Tuning a nanobody against a GrpB family protein

The starting design is a 122-residue nanobody that sits against a GrpB family protein from Actinomycetes, using its CDR3 loop and one face of its framework. Every structure and binding change here is a computational prediction, not an observation.

Target: MTPFHPDYPAELTRRHVDGDDVGRSAFVRDDWPPTTPIEIVEPDPAWPARFEQLRVRLDGALGAVARRIEHVGSTSVPGLPAKPILDIDVLVQDTSAEETYVPALERIGATLVIREPWWNGHRMLITPGGGANVHVFPTDAPEPLRHVLFRDWLRTHPADRELYARAKRDLAVSTAERPVDYNLAKNEVIDDIYTRVFAVEPARHPAWPDGPLVLRAPQG

Starting nanobody: DVQLVESGGGLVQPGGSLRLSCAASGFTIRYASMGWFRQAPGKEREFIGAISQLGDSTWYAYSEKGRFTISRDNSKNTLYLQMNSLRPEDTAVYYCAADLDLIPPYFYFDYWGQGTLVTVSS

Predicted starting complex, target first:
């Protein structure tokens, strides 16, 4: 039995599992993904201000279509090294209705690069210059909630923030002098942190929604 | 240390098949996005395809037409590229790459192998 608090829906605590035949057309352009290395950098104190500038533009472009706009990923956690690319979750009612949001995002210079409806209904656009990924999810997708729970946890739990930061630095640096054991070389750190996140009663999380939570099941 | 070592390249005739391997060390391939790229002489490096972290999803370049299949064997910590119906224009150095982040942005590869040469010629 898992150590997760029993009130979390399984859709939230389970990792998404894809079928073996998905993904052949997830990339919708020949010039994505990037073909050159991207380095982890030390935290940039300007990332929150860059997010706020983008949030204002996204809100202006989408209006009521954007039910929620959240800064997520490593750039949303002060003090955490990251690839210098912001991640932004935009929740809309129905991501399959691309005409309701894609043209508006294109007008502010974003480009659609990923369409993967089988995984959380997800689409992704990139901003001009490649400085941000705009993830579009339907409002009932579990992944955006996982993102904000993880973000909020790292913002308030220095031990786990430092654990994750150390793992990222070890994976980004090729040095024979660093003692690397199986736990540091493994990418299980994120799952360990989620175990602690999901051990806490759901309502204790600041981002936990009021009322019943109905999440879409993994796509089959 | 994170290492990726490609193997299985060589000379093959047009219409032939070849399977490339990428042995990973210093991390568990199961928890990484892994990708294949190639670079022909004098050309830009191009994306072939990738396999998702934690899942079994594969993604192929938008232009890929079904001749190549990506797979992995987590028990051997090895990524594979099966190439069929090979043509002279498939001649290139083939690289595997890894993105070890489990949280977006995915497919920003920061670890690369040294490459293996595939030559398709009569």
């Amino acid at each position: 039995m898992t150590p997760f608090h029993p009130d979390y829906p399984a859709e939230l605590t389970r990792r998404h599992v894809d079928g073996d035949d998905v993904g052949r057309s997830a990339f919708v352009r020949d010039d994505w993904p990037p073909t050159t290395p991207i380095e982890i950098v030390e935290p940039d104190p300007a990332w929150p201000a860059r997010f706020e500038q983008l949030r204002v533009r996204l809100d202006g472009a989408l209006g009521a279509v954007a039910r929620r706009i959240e800064h997520v990923g490593s750039t949303s956690v002060p003090g955490l090294p990251a690839k210098p690319i912001l991640d932004i979750d935009v929740l809309v009612q129905d991501t399959s209705a691309e005409e309701t949001y894609v043209p508006a995002l294109e007008r502010i210079g974003a480009t659609l690069v990923i369409r993967e409806p089988w995984w959380n209904g997800h689409r992704m656009l990139i901003t001009p210059g490649g400085g941000a990924n705009v993830h579009v999810f339907p409002t009932d997708a579990p992944e955006p909630l996982r993102h904000v729970l993880f973000r909020d946890w790292l913002r308030t739990h220095p031990a786990d923030r430092e654990l994750y930061a150390r793992a990222k630095r070890d994976l980004a640096v090729s040095t024979a002098e660093r003692p690397v054991d199986y736990n540091l070389a493994k990418n299980e750190v994120i799952d360990d942190i989620y175990t602690r996140v999901f051990a806490v009663e759901p309502a204790r999380h600041p981002a936990w929604p009021d009322g019943p939570l109905v999440l879409r099941a993994p796509q089959g | 240390d994170v290492q990726l070592v490609e193997s299985g390249g060589g000379l093959v005739q047009p219409g032939g098949s070849l399977r490339l391997s990428c042995a990973a060390s210093g991390f568990t391939i199961r928890y990484a996005s892994m990708g294949w790229f190639r670079q022909a002489p004098g050309k830009e490096r191009e994306f072939i395809g990738a396999i998702s972290q934690l899942g079994d999803s594969t993604w192929y370049a938008y232009s890929e037409k079904g001749r190549f299949t990506i797979s992995r064997d987590n028990s051997k910590n090895t990524l594979y590229l099966q190439m069929n119906s090979l043509r002279p224009e498939d001649t290139a150095v083939y690289y595997c790459a890894a993105d070890l982040d489990l949280i977006p942005p995915y497919f920003y590869f920061d670890y690369w192998g040294q490459g293996t040469l595939v030559t398709v010629s009569s």

Numbering runs sequentially along each chain, not by an antibody scheme. In CDR3, Leu102 and Ile103 meet the target's helical Ile190, Tyr108 nestles beside target Trp32 and Ile85, and Asp99 and Asp110 form salt bridges with target Lys83. The framework rests along a target loop between Arg24 and Pro37. Each round edits the best design so far, called the parent.

What do L54G and I103D do to binding? Prediction: unfavourable, binding suffers. The variant cannot be placed reliably on the target. In the parent, Ile103 lies against target Phe150 and Ile190, while Leu54 only grazes target Arg15. A charge probably suits that hydrophobic patch poorly, though neither edit is tested alone.

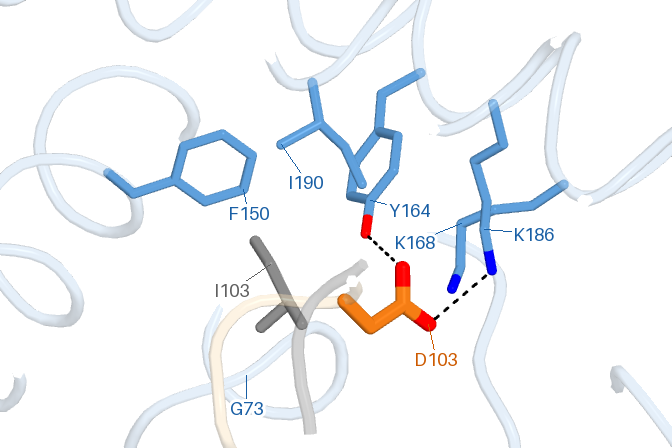
I103D near target Phe150 and Ile190, with the old side chain gray, the new one orange and target residues blue. These views use one predicted model apiece and draw its polar contacts as dashes; the discussion ignores those that don't recur across predictions.

Is the P104K variant a weaker or stronger partner? Prediction: weaker, it appears. Binder Pro104 rests against target Asp87, and with lysine no dependable pose emerges. Despite the nearby acid, a long, charged side chain seems hard to accommodate.

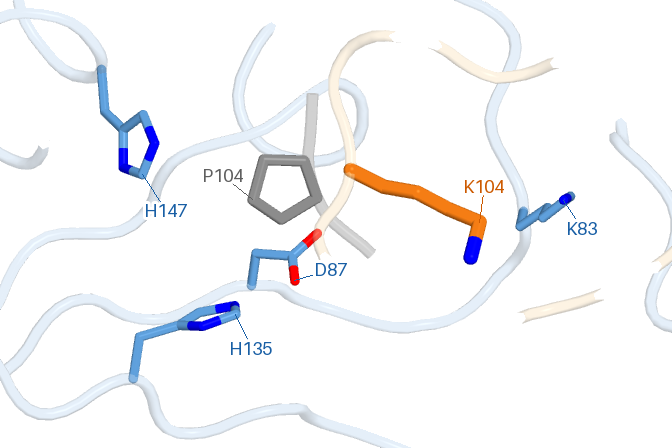
P104K beside target Asp87, His135 and His147.

With S57D and L100Q, is binding expected to drop? Prediction: no, it stays about level. Binder Asp57 hydrogen-bonds to the backbone of target Gly19, and Gln100 reaches target Ile40 as well as Leu171. Lost contacts with target Ala26 and Asp87 may offset these gains. The parent stays.

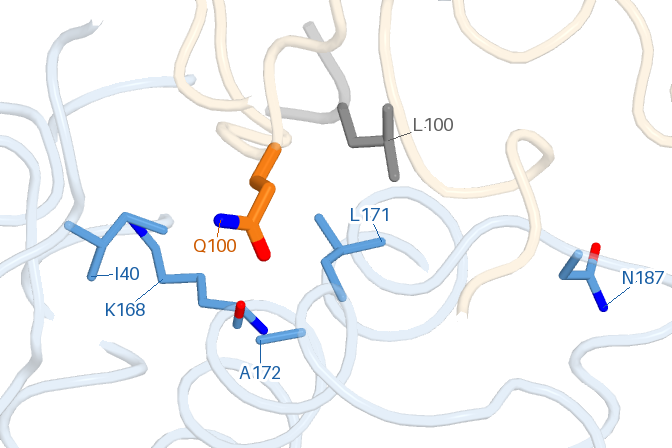
L100Q beside target Ile40 and Leu171.

How does L100V affect binding? Prediction: neutral, binding is essentially unaltered. The shorter valine only brushes target Leu171, and binder Ile103 loses target Ile190. Leucine's reach seems dispensable, but the edit is not kept.

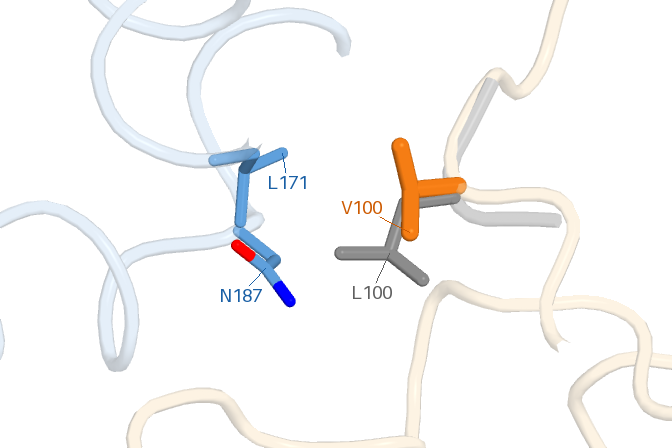
L100V near target Leu171 and Asn187.

Does S52A make a weaker or stronger partner? Prediction: apparently neither. Serine and alanine both lack a lasting target contact at this CDR2 position, so the hydroxyl probably contributes little. The parent is unchanged.

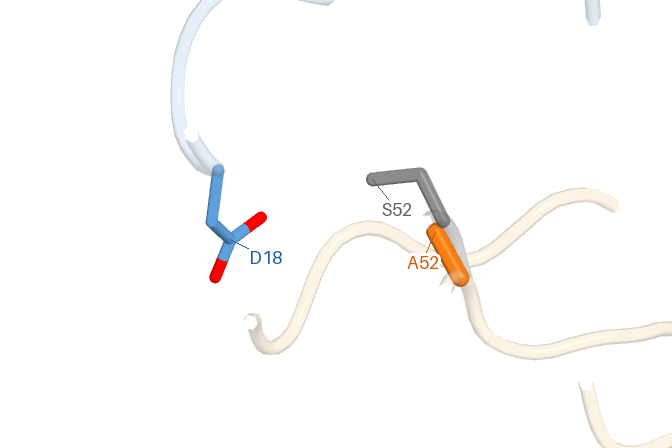
S52A near target Asp18.

If A32Y, F107M and Y108V are introduced, does binding drop? Prediction: yes, sharply. No reliable pose remains. In the parent, Ala32 has no regular contact, but Phe107 meets target Phe27 and Pro33, and Tyr108 fits among target Trp32, Pro34, Ile38, Lys83 and Ile85. Losing both rings plausibly removes an anchor, although the added tyrosine could also interfere.

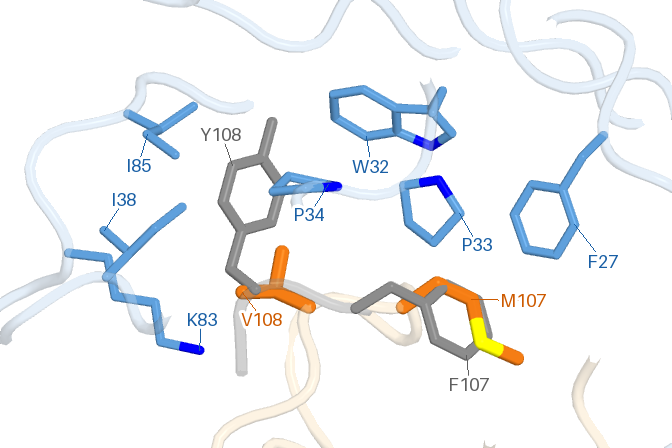
Y108V and F107M among target Phe27, Trp32, Pro33 and Ile85.

What is the effect of Y108F? Prediction: unfavourable, binding suffers. Phenylalanine preserves the ring's packing and the backbone hydrogen bond to target Lys83, but cannot hydrogen-bond to target Asn133. Other contacts rearrange too, yet the only chemical change is the missing hydroxyl, which suggests that it matters.

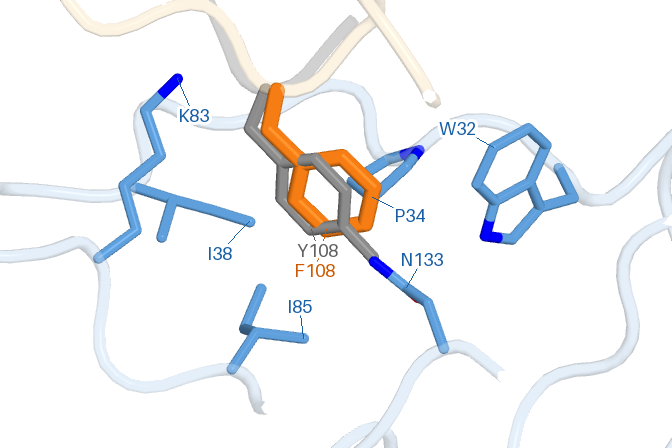
Y108F beside target Trp32, Lys83 and Asn133.

Is the variant with S52K and P104I weaker or stronger? Prediction: much stronger, it appears. Binder Lys52 forms a salt bridge with target Glu116, where serine had no partner. Ile104 keeps proline's contact with target Asp87 and adds target Val72, Gly73, His135 and His147. Charge pairing and fuller packing may both help, and this variant becomes the parent.

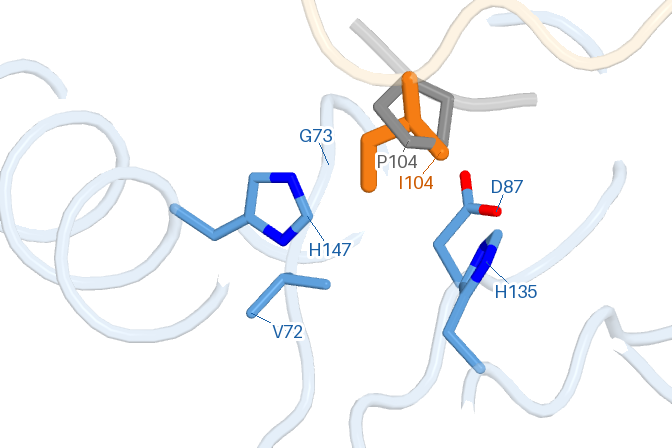
P104I among target Val72, Asp87, His135 and His147.

Would G55H, L102K and I104W lower binding? Prediction: yes, it drops. Binder His55 gains a hydrogen bond to the backbone of target Asp18, while binder Lys102 and Trp104 keep their predecessors' neighbours. Binder Tyr106, however, loses target Ile114 and Glu116. Crowding by tryptophan or a charge beside target Ile190 could be responsible.

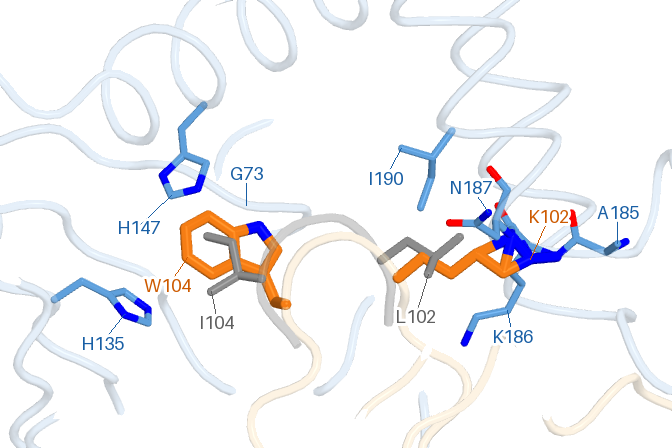
I104W and L102K near target His135, His147, Asn187 and Ile190.

How does binding respond to I104P, Y106R and F107E? Prediction: very unfavourably. Binder Pro104 no longer reaches target Val72 or Gly73, and Glu107 gives up target Pro33 and Ile114. Arg106 trades tyrosine's packing and hydrogen bonds for a salt bridge with target Asp87, close to the target's like-charged Lys83. That pairing apparently cannot replace so much fitted surface.

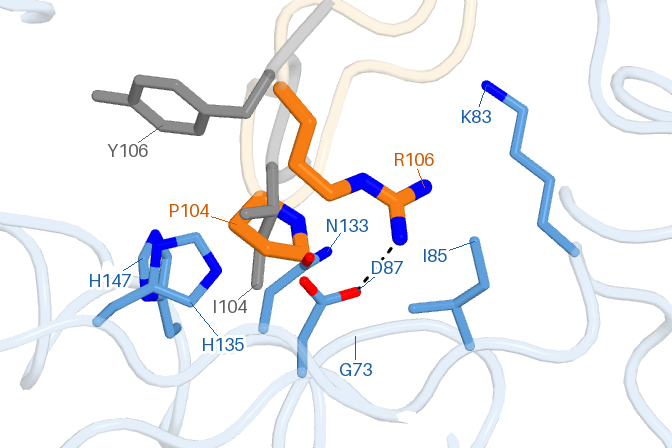
Y106R and I104P near target Lys83, Asp87 and His135.

Do L100T, L102V and F109M give a weaker or stronger partner? Prediction: stronger, it appears. Binder Thr100 exchanges contact with target Leu171 for a hydrogen bond to target Lys186, and Val102 still meets target Asn187 and Ile190. Met109 makes a backbone-to-backbone hydrogen bond with target Ile38, which phenylalanine only skimmed. The new bonds may explain the gain, and all three edits carry forward.

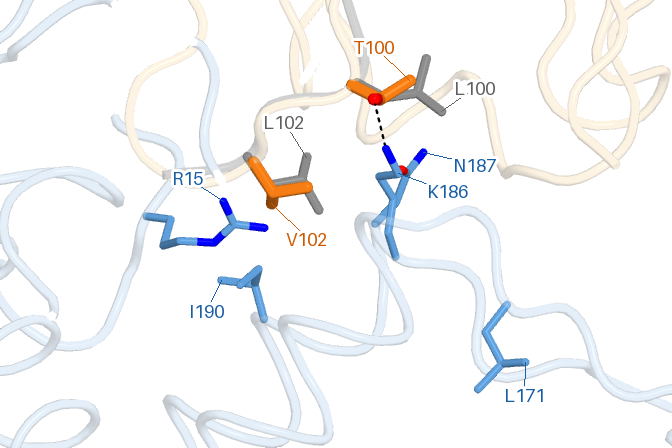
L102V and L100T beside target Leu171, Lys186 and Ile190.

If G26Y is introduced, does binding fall? Prediction: no, it rises. Glycine offered no lasting contact from CDR1, whereas tyrosine lies against target Ala176 and Pro179, small nonpolar surfaces that plausibly suit a ring. Binder Asp101 also gains a salt bridge with target Lys83. The edit joins the parent.

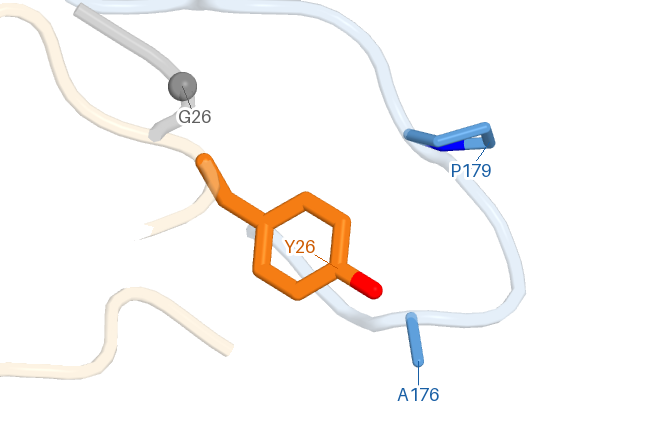
G26Y beside target Ala176 and Pro179.

What does T100Y do to binding? Prediction: unfavourable, binding suffers. Tyrosine retains the backbone hydrogen bond to target Lys186 but leans on target Asn183 instead of Leu171. Binder Asp101 loses target Lys83, and binder Ile103 loses target Tyr194, suggesting that the bulky ring disturbs its CDR3 neighbours.

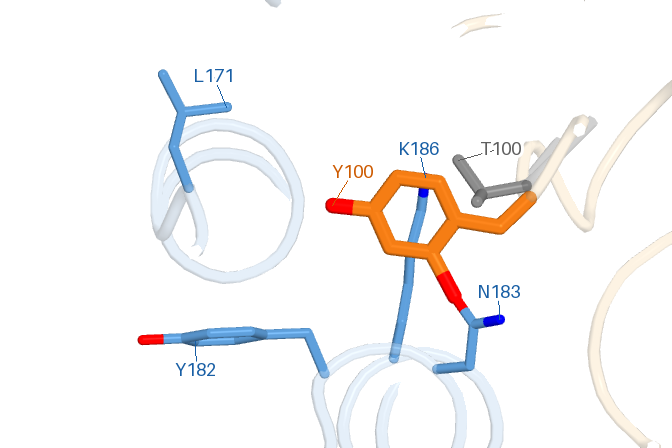
T100Y near target Leu171, Asn183 and Lys186.

Is the variant with K52S, L54G and V102F weaker or stronger? Prediction: much weaker, it appears. Binder Ser52 lacks lysine's salt bridges with target Asp18 and Glu116, and Gly54 lacks leucine's contact with target Arg15. Phe102 adds target Lys186, but the nanobody shifts and sheds CDR1 contacts. The lost charge pairing is a plausible cause, though not an isolated one.

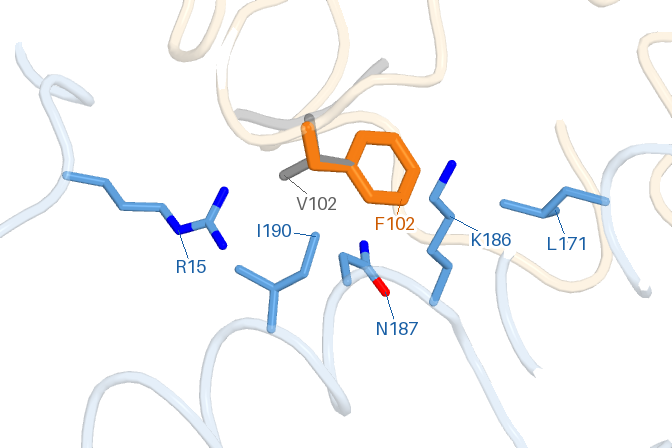
V102F beside target Lys186, Asn187 and Ile190.

Would binding drop with Y31H, T58W and Y106T? Prediction: yes, it drops. Binder Tyr106 sat against target Ile114, His122, Met124 and His135, hydrogen-bonding to target Glu116 and His122, and threonine hardly reaches this surface. Binder His31 loses target Leu184, Trp58 merely grazes the target, and the pose moves. The missing ring at 106 probably contributes.

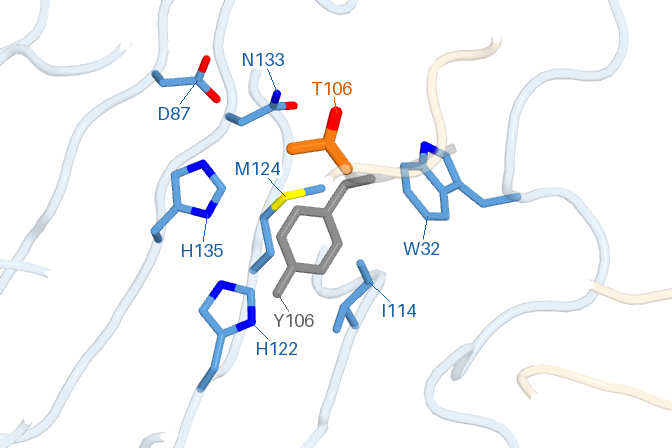
Y106T among target Ile114, His122, Met124 and His135.

What is the effect of F27N? Prediction: strongly unfavourable. Binder Phe27 rested on target Asn183, while asparagine turns to target Leu171 and the backbone of target Asp170. The nanobody shifts, breaking hydrogen bonds from its Thr28 to target Asp181 and its Thr100 to target Lys186. The ring may hold CDR1 in position.

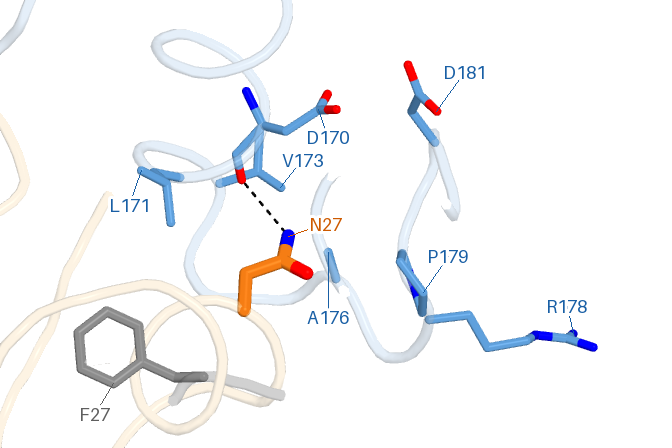
F27N near target Asp170, Leu171 and Asp181.

Does S57N make a weaker or stronger partner? Prediction: apparently neither. Serine hydrogen-bonds to target Asp18 and asparagine to target Asp21, seemingly an even trade. The parent stays.

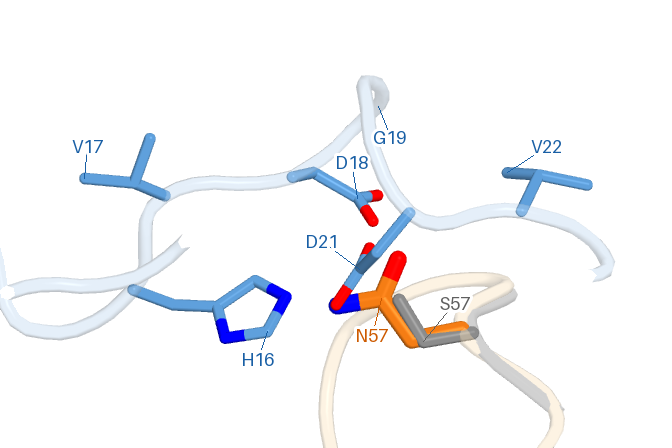
S57N near target Asp18 and Asp21.

The best design of the series carries G26Y, S52K, L100T, L102V, P104I and F109M, and is predicted to bind far better than the start, with a confidently modelled interface.

Final nanobody: DVQLVESGGGLVQPGGSLRLSCAASYFTIRYASMGWFRQAPGKEREFIGAIKQLGDSTWYAYSEKGRFTISRDNSKNTLYLQMNSLRPEDTAVYYCAADTDVIIPYFYMDYWGQGTLVTVSS

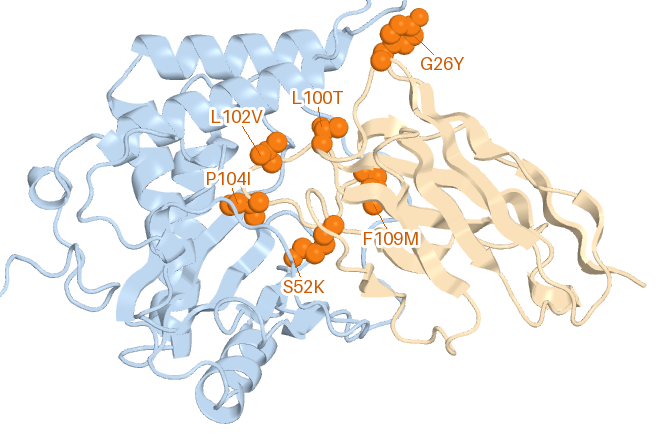
The final complex, with the target pale blue, the binder pale orange and side chains that differ from the start as orange spheres.

Against this target, the predictions favour a CDR3 with a hydrophobic centre: Val102 and Ile103 on the target's helices, Ile104 beside target Val72 and His147, and aromatic rings at 106, 107 and 108. Tyrosine suits 106 and 108, where it both packs and hydrogen-bonds. Around that centre they favour complementary charges, with binder Lys52 facing target Asp18 and Glu116, and binder aspartates at 99, 101 and 110 around target Lys83. In CDR1 they favour rings at 26 and 27.

Binder position 57 tolerates small polar side chains, and 100 accepts several small or medium ones. Single edits argue against tyrosine at 100, lysine at 104, asparagine at 27 and removing the hydroxyl at 108. Less directly, combined edits warn against charges in the hydrophobic centre, tryptophan at 104 and stripping the rings from 106 to 108.